Interviewer: The target is a putative YhbY-family RNA-binding protein from Erysipelothrix.

Target sequence: MLSKDQKKELKRISHEEKTTVFIGKNGLTETVYETFETSMLAHNLVKVSIQKNSDVTILEAVEAFEDRFSCDLVSKIGRVAVFYRFSKNGRIKV

Starting nanobody sequence: DVQLVESGGGLVQAGGSLRLSCAASGFPFSRHTVYWGRQAPGKGREWVSGIDASGLVTAYASSVKGRFTISRDNAKNTLYLQMNNLKPEDTALYYCAKRYPGNPNLFYWGQGTQVTVSS

Modelled complex:
């Protein structure tokens, strides 16, 4: 579980990171999951955007990613959620 | 074994408040989204509210939005529901729930705590 200070630092770092995962009108597809895992393995901090044309709620998306990928929600602003997963070889350590 | 034990229900007059608690054990509570549901007499189960593992994301059924507040204390493995401005239609057995691992359509439920709102 990330501490409050760790979440604050990860949120600061995330401001300069690009969004790499987009959830559109097709929802939580296998392609979305594959993109998330690829991004998480490469960067260990991943921004996800739920596009306006999606019927997926933010709670649904967060639960799905937290459960499936054992990652931590760092921040949520509007329709953008930022996730972190510790990796021994990861770029980002807090 | 997963256990979810609700408490805090009771009889209250319309317009009153109650705070429900759900004590969780048998799983890593801080890693899971958890929910409140309810079942009124003669009706099916109704989703009420949910909160993600971090506590940053909450959601509410339209019938309770603005009146109920979900929260969690991960250090105490406890889920809460603050219910304000209660109405007779809120009368129900309230239970907490978590999704069953490996099957997204199955949930563990507690035994529930009765909330009765009188006119």
């Amino acid at each position: 579980m990330l501490s409050k200070d760790q979440k604050k630092e990860l949120k600061r770092i995330s401001h300069e990171e690009k969004t790499t995962v987009f959830i559109g009108k097709n929802g939580l597809t296998e392609t979305v999951y594959e993109t998330f895992e690829t991004s998480m393995l490469a960067h260990n901090l991943v921004k996800v955007s739920i596009q306006k044309n999606s019927d997926v709620t933010i709670l649904e998306a967060v639960e799905a990613f937290e459960d499936r990928f054992s990652c931590d929600l760092v921040s949520k602003i509007g329709r953008v959620a930022v996730f972190y997963r510790f990796s021994k070889n990861g770029r980002i350590k807090v | 074994d997963v256990q979810l034990v609700e408490s805090g229900g009771g009889l209250v007059q319309a317009g009153g408040s109650l705070r429900l608690s759900c004590a969780a054990s048998g799983f890593p509570f801080s890693r899971h989204t958890v929910y409140w549901g309810r079942q009124a007499p003669g009706k099916g189960r109704e989703w009420v509210s949910g909160i993600d593992a971090s506590g940053l994301v909450t959601a509410y059924a339209s019938s309770v939005k603005g009146r109920f507040t979900i929260s969690r204390d991960n250090a105490k493995n406890t889920l809460y529901l603050q219910m304000n401005n209660l109405k007779p239609e809120d009368t129900a057995l309230y239970y907490c729930a978590k999704r069953y691992p490996g099957n997204p359509n199955l949930f563990y439920w507690g035994q529930g705590t009765q909330v009765t709102v009188s006119s």

Designer: All structures and binding outcomes here come from computational predictions, not measurements.

Interviewer: In the binder's CDR2, Asp52 rests against the target's Val62, close to the negative charge of Glu66. What does D52I do?

Designer: It is expected to reduce affinity sharply, and no reliable binding pose emerges. Isoleucine removes the charge repulsion, but this position probably needs a polar side chain or a different shape.

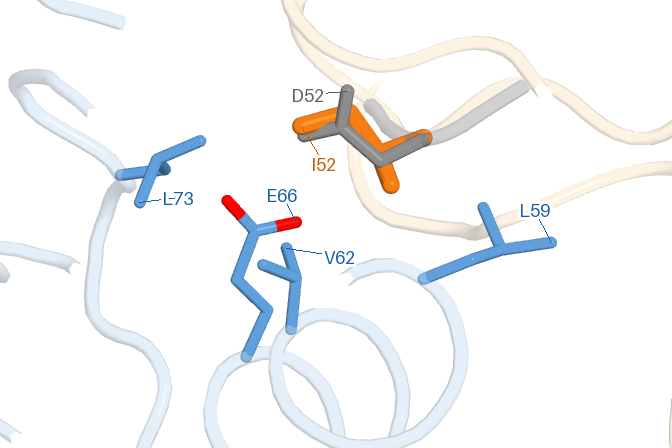
D52I beside target Val62 and Glu66, with the old side chain gray, the new one orange and target residues blue. In every panel, a dashed line is a polar contact in that particular model; a bond that most other predictions lack is treated as absent in the text.

Interviewer: What about T33S? The binder's Thr33, in CDR1, packs against target Leu59 and Glu63.

Designer: A large reduction in affinity is predicted, with the nanobody's placement uncertain. Serine keeps the hydroxyl but lacks the methyl group, which may provide important packing.

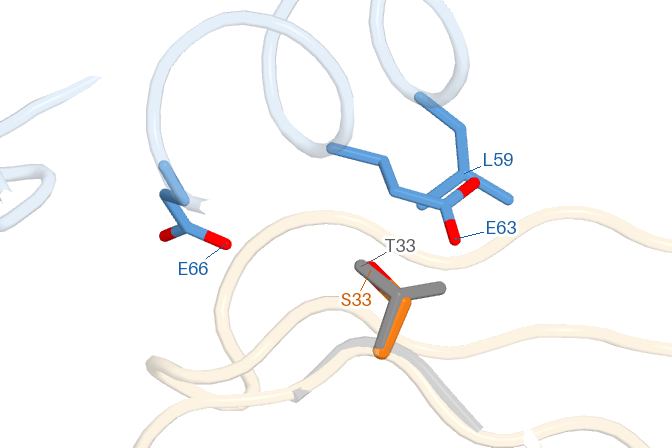
T33S overlaid on the earlier pose, near target Leu59 and Glu63.

Interviewer: V57L lengthens a CDR2 side chain that touches target Ile58, Leu59 and Lys76.

Designer: Predicted affinity is essentially unchanged. Leucine keeps those partners and adds Val62, while binder Leu56 picks up target Val74. Either aliphatic residue seems to suit this patch. The starting design remains our template, the best design so far.

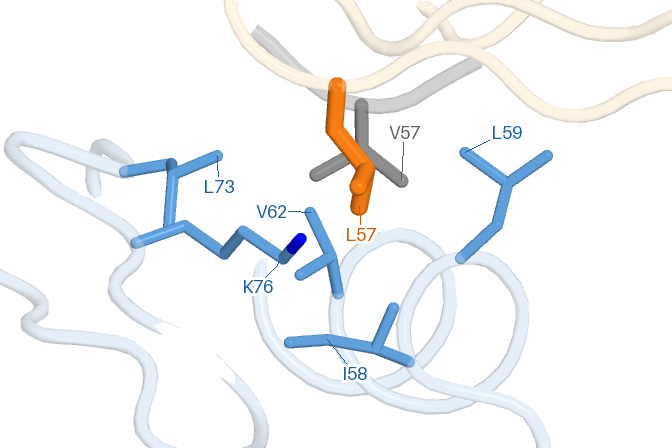
V57L among target Ile58, Leu59, Val62 and Lys76.

Interviewer: His32 in CDR1 only grazes the target's Asp67. How does H32R fare?

Designer: This mutation is expected to enhance affinity, so it enters the template. Arg32 also just brushes Asp67, so contacts don't explain the gain. Its positive charge may complement this acidic surface.

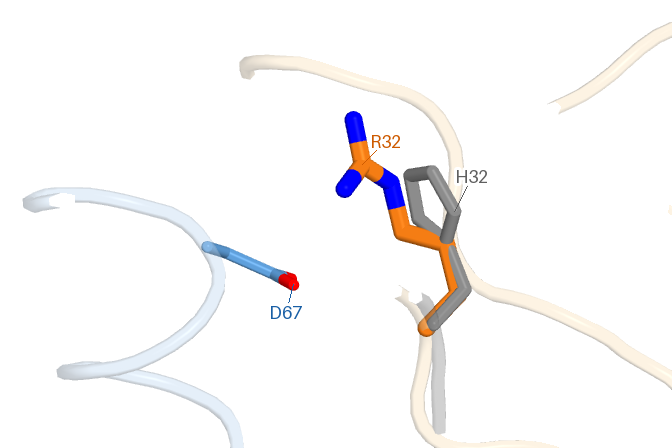
H32R near target Asp67.

Interviewer: And T33Y, replacing the threonine that lies against target Leu59 and Glu63?

Designer: That is expected to reduce affinity greatly. The mutant has no convincing pose, perhaps because an aromatic ring cannot fit so close to the target's helix.

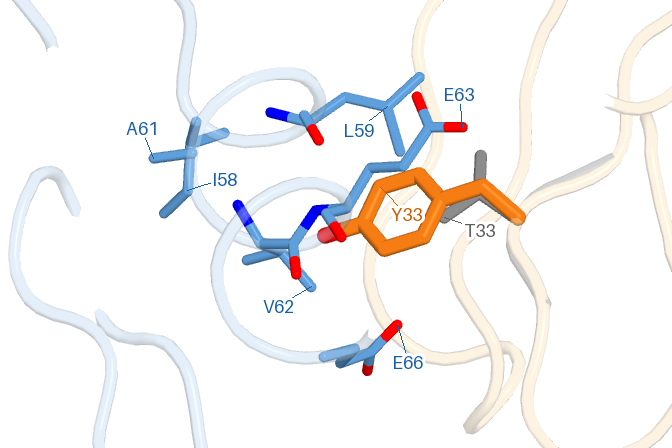
T33Y overlaid on the earlier pose, near target Leu59, Val62 and Glu63.

Interviewer: In this template, CDR2's Leu56 contacts Leu73 and Val74 on a target strand. What happens with L56I?

Designer: Expected affinity stays about level, and leucine is retained. Ile56 touches Leu73 and Ser75, apparently an adequate hydrophobic substitute. Binder Arg31 loses hydrogen bonds to the backbone of target Ser70 and Cys71, and binder Ala53 loses its backbone bond to target Glu66, without evident net cost.

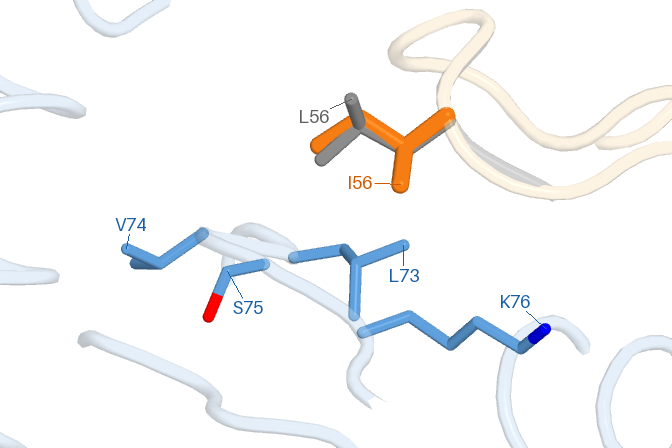
L56I beside target Leu73, Val74 and Ser75.

Interviewer: Arg99 in CDR3 leans on target Glu63 and forms a salt bridge with it. What does R99N give?

Designer: Much lower predicted affinity, with no dependable pose. Asparagine is shorter and neutral, which suggests that arginine's reach and charge matter here.

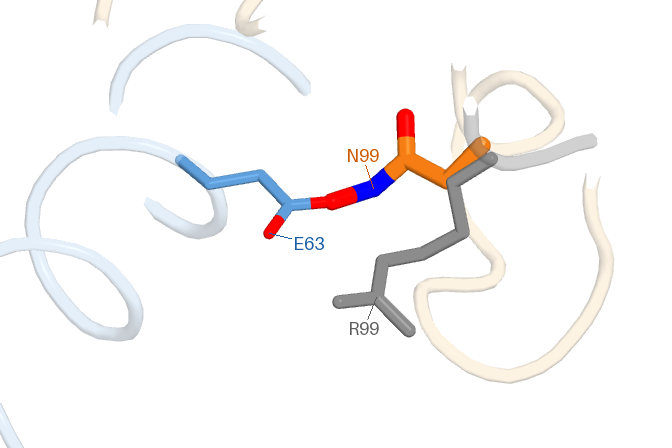
R99N near target Glu63.

Interviewer: L56N puts an amide where leucine meets target Leu73 and Val74.

Designer: It is expected to reduce affinity steeply, and the docking becomes uncertain. Asparagine is roughly leucine's size, so lost hydrophobic packing is the likely cause.

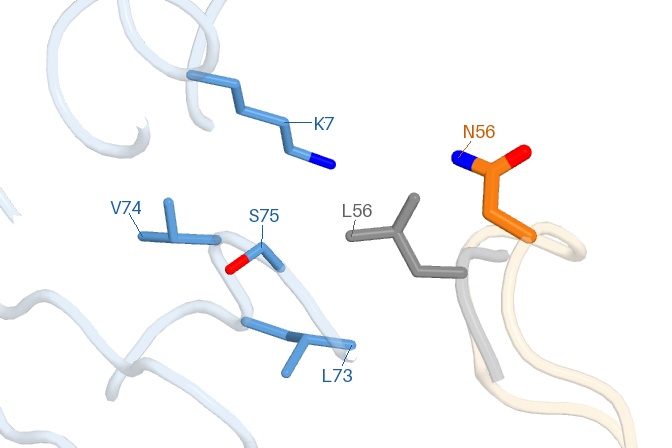
L56N alongside target Leu73, Val74 and Ser75.

Interviewer: How about S54G+Y100R? Ser54 in CDR2 lightly touches target Lys7, Glu66 and Leu73, while Tyr100 in CDR3 has no consistent target partner.

Designer: Together they are expected to enhance affinity, and this mutant becomes the template. Neither new residue holds a lasting target contact. Binder Ala53 loses its backbone hydrogen bond to Glu66, and binder Val57 loses touch with target Ile58, so contacts leave the gain unexplained. Glycine's flexibility or arginine's charge could help, but neither mutation can be credited alone.

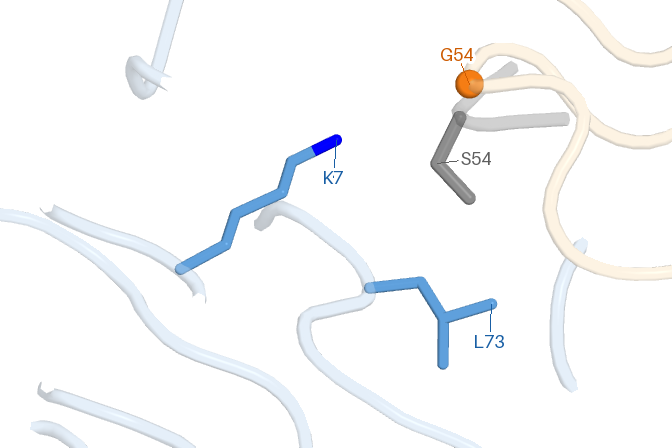
S54G near target Lys7 and Leu73.

Interviewer: Binder Leu56 now sits against target Leu73 and Ser75. What does L56Y do?

Designer: Predicted affinity falls a long way. Tyrosine instead packs against target Lys7 and hydrogen-bonds to it. The ring seems to fit poorly against the strand, and its new partner apparently cannot compensate.

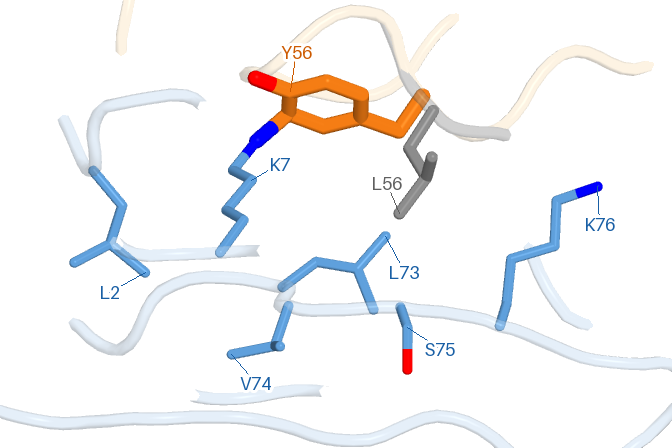
L56Y with target Lys7, Leu73 and Ser75.

Interviewer: V57D introduces a charge where valine touches target Leu59 and Lys76.

Designer: It is expected to reduce affinity severely, leaving no trustworthy pose. Despite the nearby lysine, burying a carboxylate in this largely hydrophobic patch is probably costly.

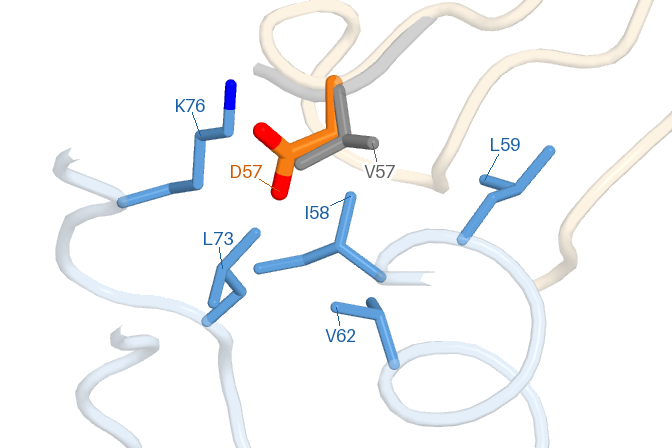
V57D overlaid on the earlier pose, near target Ile58, Leu59 and Lys76.

Interviewer: Binder Asp52 still lies against target Val62, near Glu66. What about D52N?

Designer: Enhanced affinity is predicted, and the template takes up the mutation. Asn52 keeps the Val62 contact and hydrogen-bonds to Glu66, while binder Val57 regains target Ile58. The amide likely replaces repulsion with attraction while preserving shape. Isoleucine also removes the charge, but its side chain cannot make this bond.

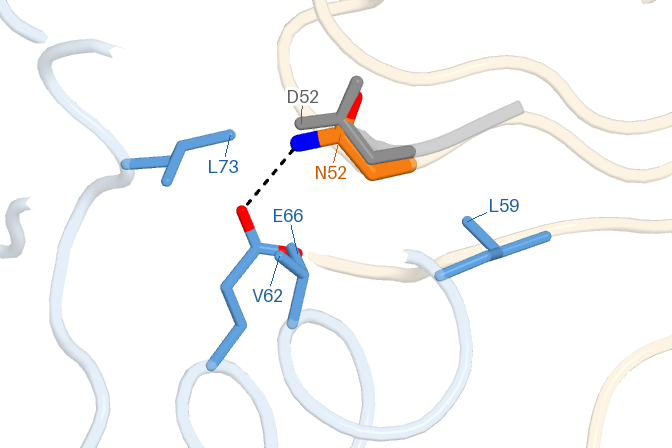
D52N beside target Val62 and Glu66.

Interviewer: Gly50 in CDR2 makes only glancing contact with target Leu59. What follows from G50V?

Designer: A major drop in expected affinity, without a well-defined complex. Valine may crowd Leu59 or disturb neighboring binder residues.

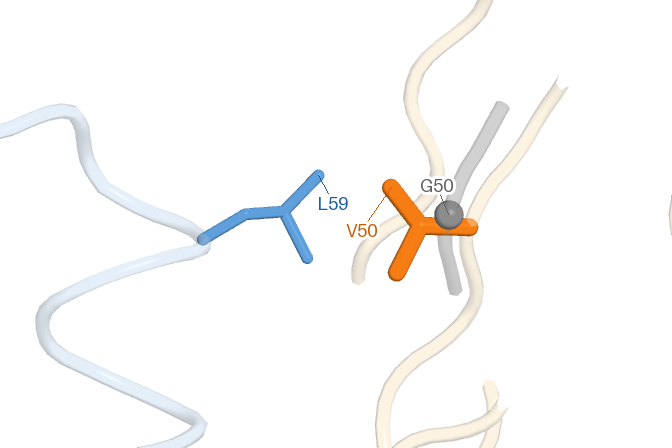
G50V near target Leu59.

Interviewer: Tyr35 in CDR1 packs against target Glu63 and hydrogen-bonds to it. How does Y35R compare?

Designer: It is expected to leave affinity about the same, so tyrosine stays. Arg35 forms a salt bridge with Glu63, which may merely offset the lost packing and the cost of shedding water.

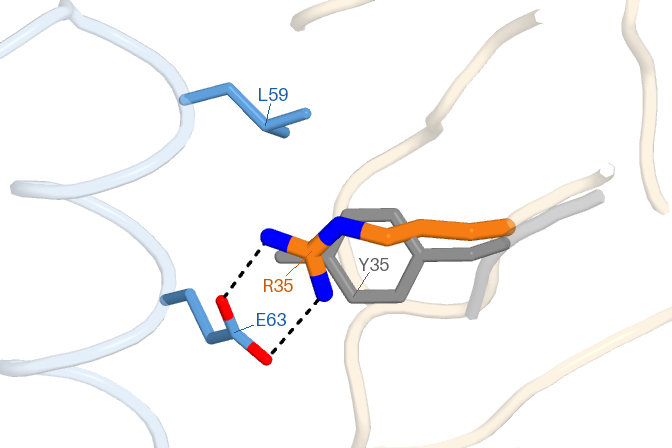
Y35R beside target Leu59 and Glu63.

Interviewer: T33V swaps a hydroxyl for a methyl on the residue touching target Leu59 and Glu63.

Designer: That is expected to reduce affinity, though less drastically than serine or tyrosine does. Valine keeps the same partners, so the contacts don't show why. Taken together, the mutants suggest that threonine's branched shape and its hydroxyl both contribute.

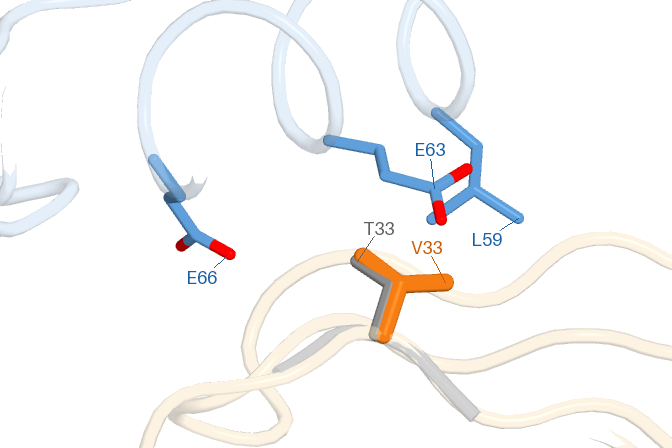
T33V next to target Leu59, Glu63 and Glu66.

Interviewer: And Y35N, shortening the side chain that packs against and hydrogen-bonds to target Glu63?

Designer: No real change in affinity is predicted, and the template stands. Asn35 makes no persistent target contact. With tyrosine, arginine and asparagine faring alike, this position's link to Glu63 appears dispensable.

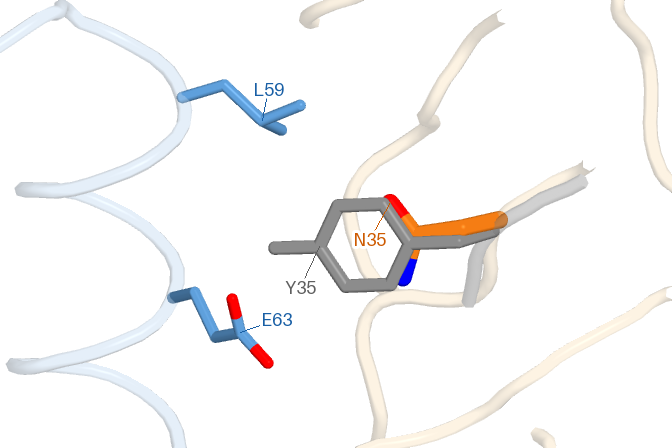
Y35N near target Leu59 and Glu63.

Interviewer: Which design comes out best overall?

Designer: The one carrying H32R+D52N+S54G+Y100R, a combination expected to enhance affinity greatly over the start. Its interface is confidently predicted and includes the backbone hydrogen bond from binder Ala53 to target Glu66.

Final sequence: DVQLVESGGGLVQAGGSLRLSCAASGFPFSRRTVYWGRQAPGKGREWVSGINAGGLVTAYASSVKGRFTISRDNAKNTLYLQMNNLKPEDTALYYCAKRRPGNPNLFYWGQGTQVTVSS

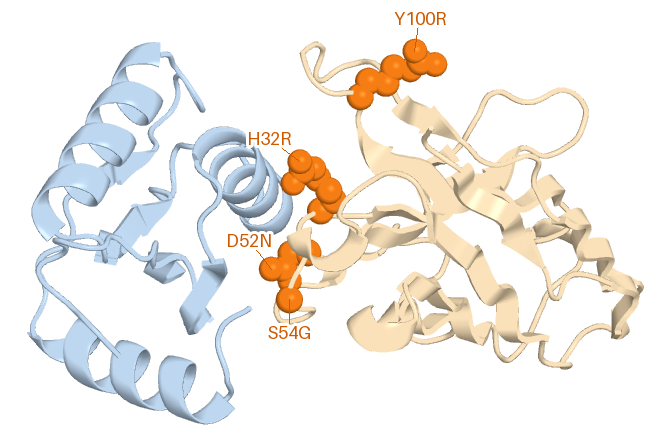
The final complex, with the target pale blue, the binder pale orange and side chains that differ from the start as orange spheres.

Interviewer: So what does this target want from a binder?

Designer: The predictions favor positive or neutral polar partners for its acidic residues. Binder Arg99 pairs with target Glu63, and binder Asn52 hydrogen-bonds to target Glu66. Binder Arg31 forms a salt bridge with target Asp72, though no mutant tests its importance. Arg32 and the Gly54 and Arg100 pair are also favored in the binder, despite little direct contact.

For packing, they favor aliphatic CDR2 residues: leucine or isoleucine at 56 against the target's Leu73 strand, and valine or leucine at 57 against target Ile58, Leu59 and Lys76. Binder position 33 does best with threonine, while 35 is tolerant.

They argue against aspartate or isoleucine at 52, asparagine or tyrosine at 56, aspartate at 57, valine in place of Gly50, and giving up the long, charged side chain at 99.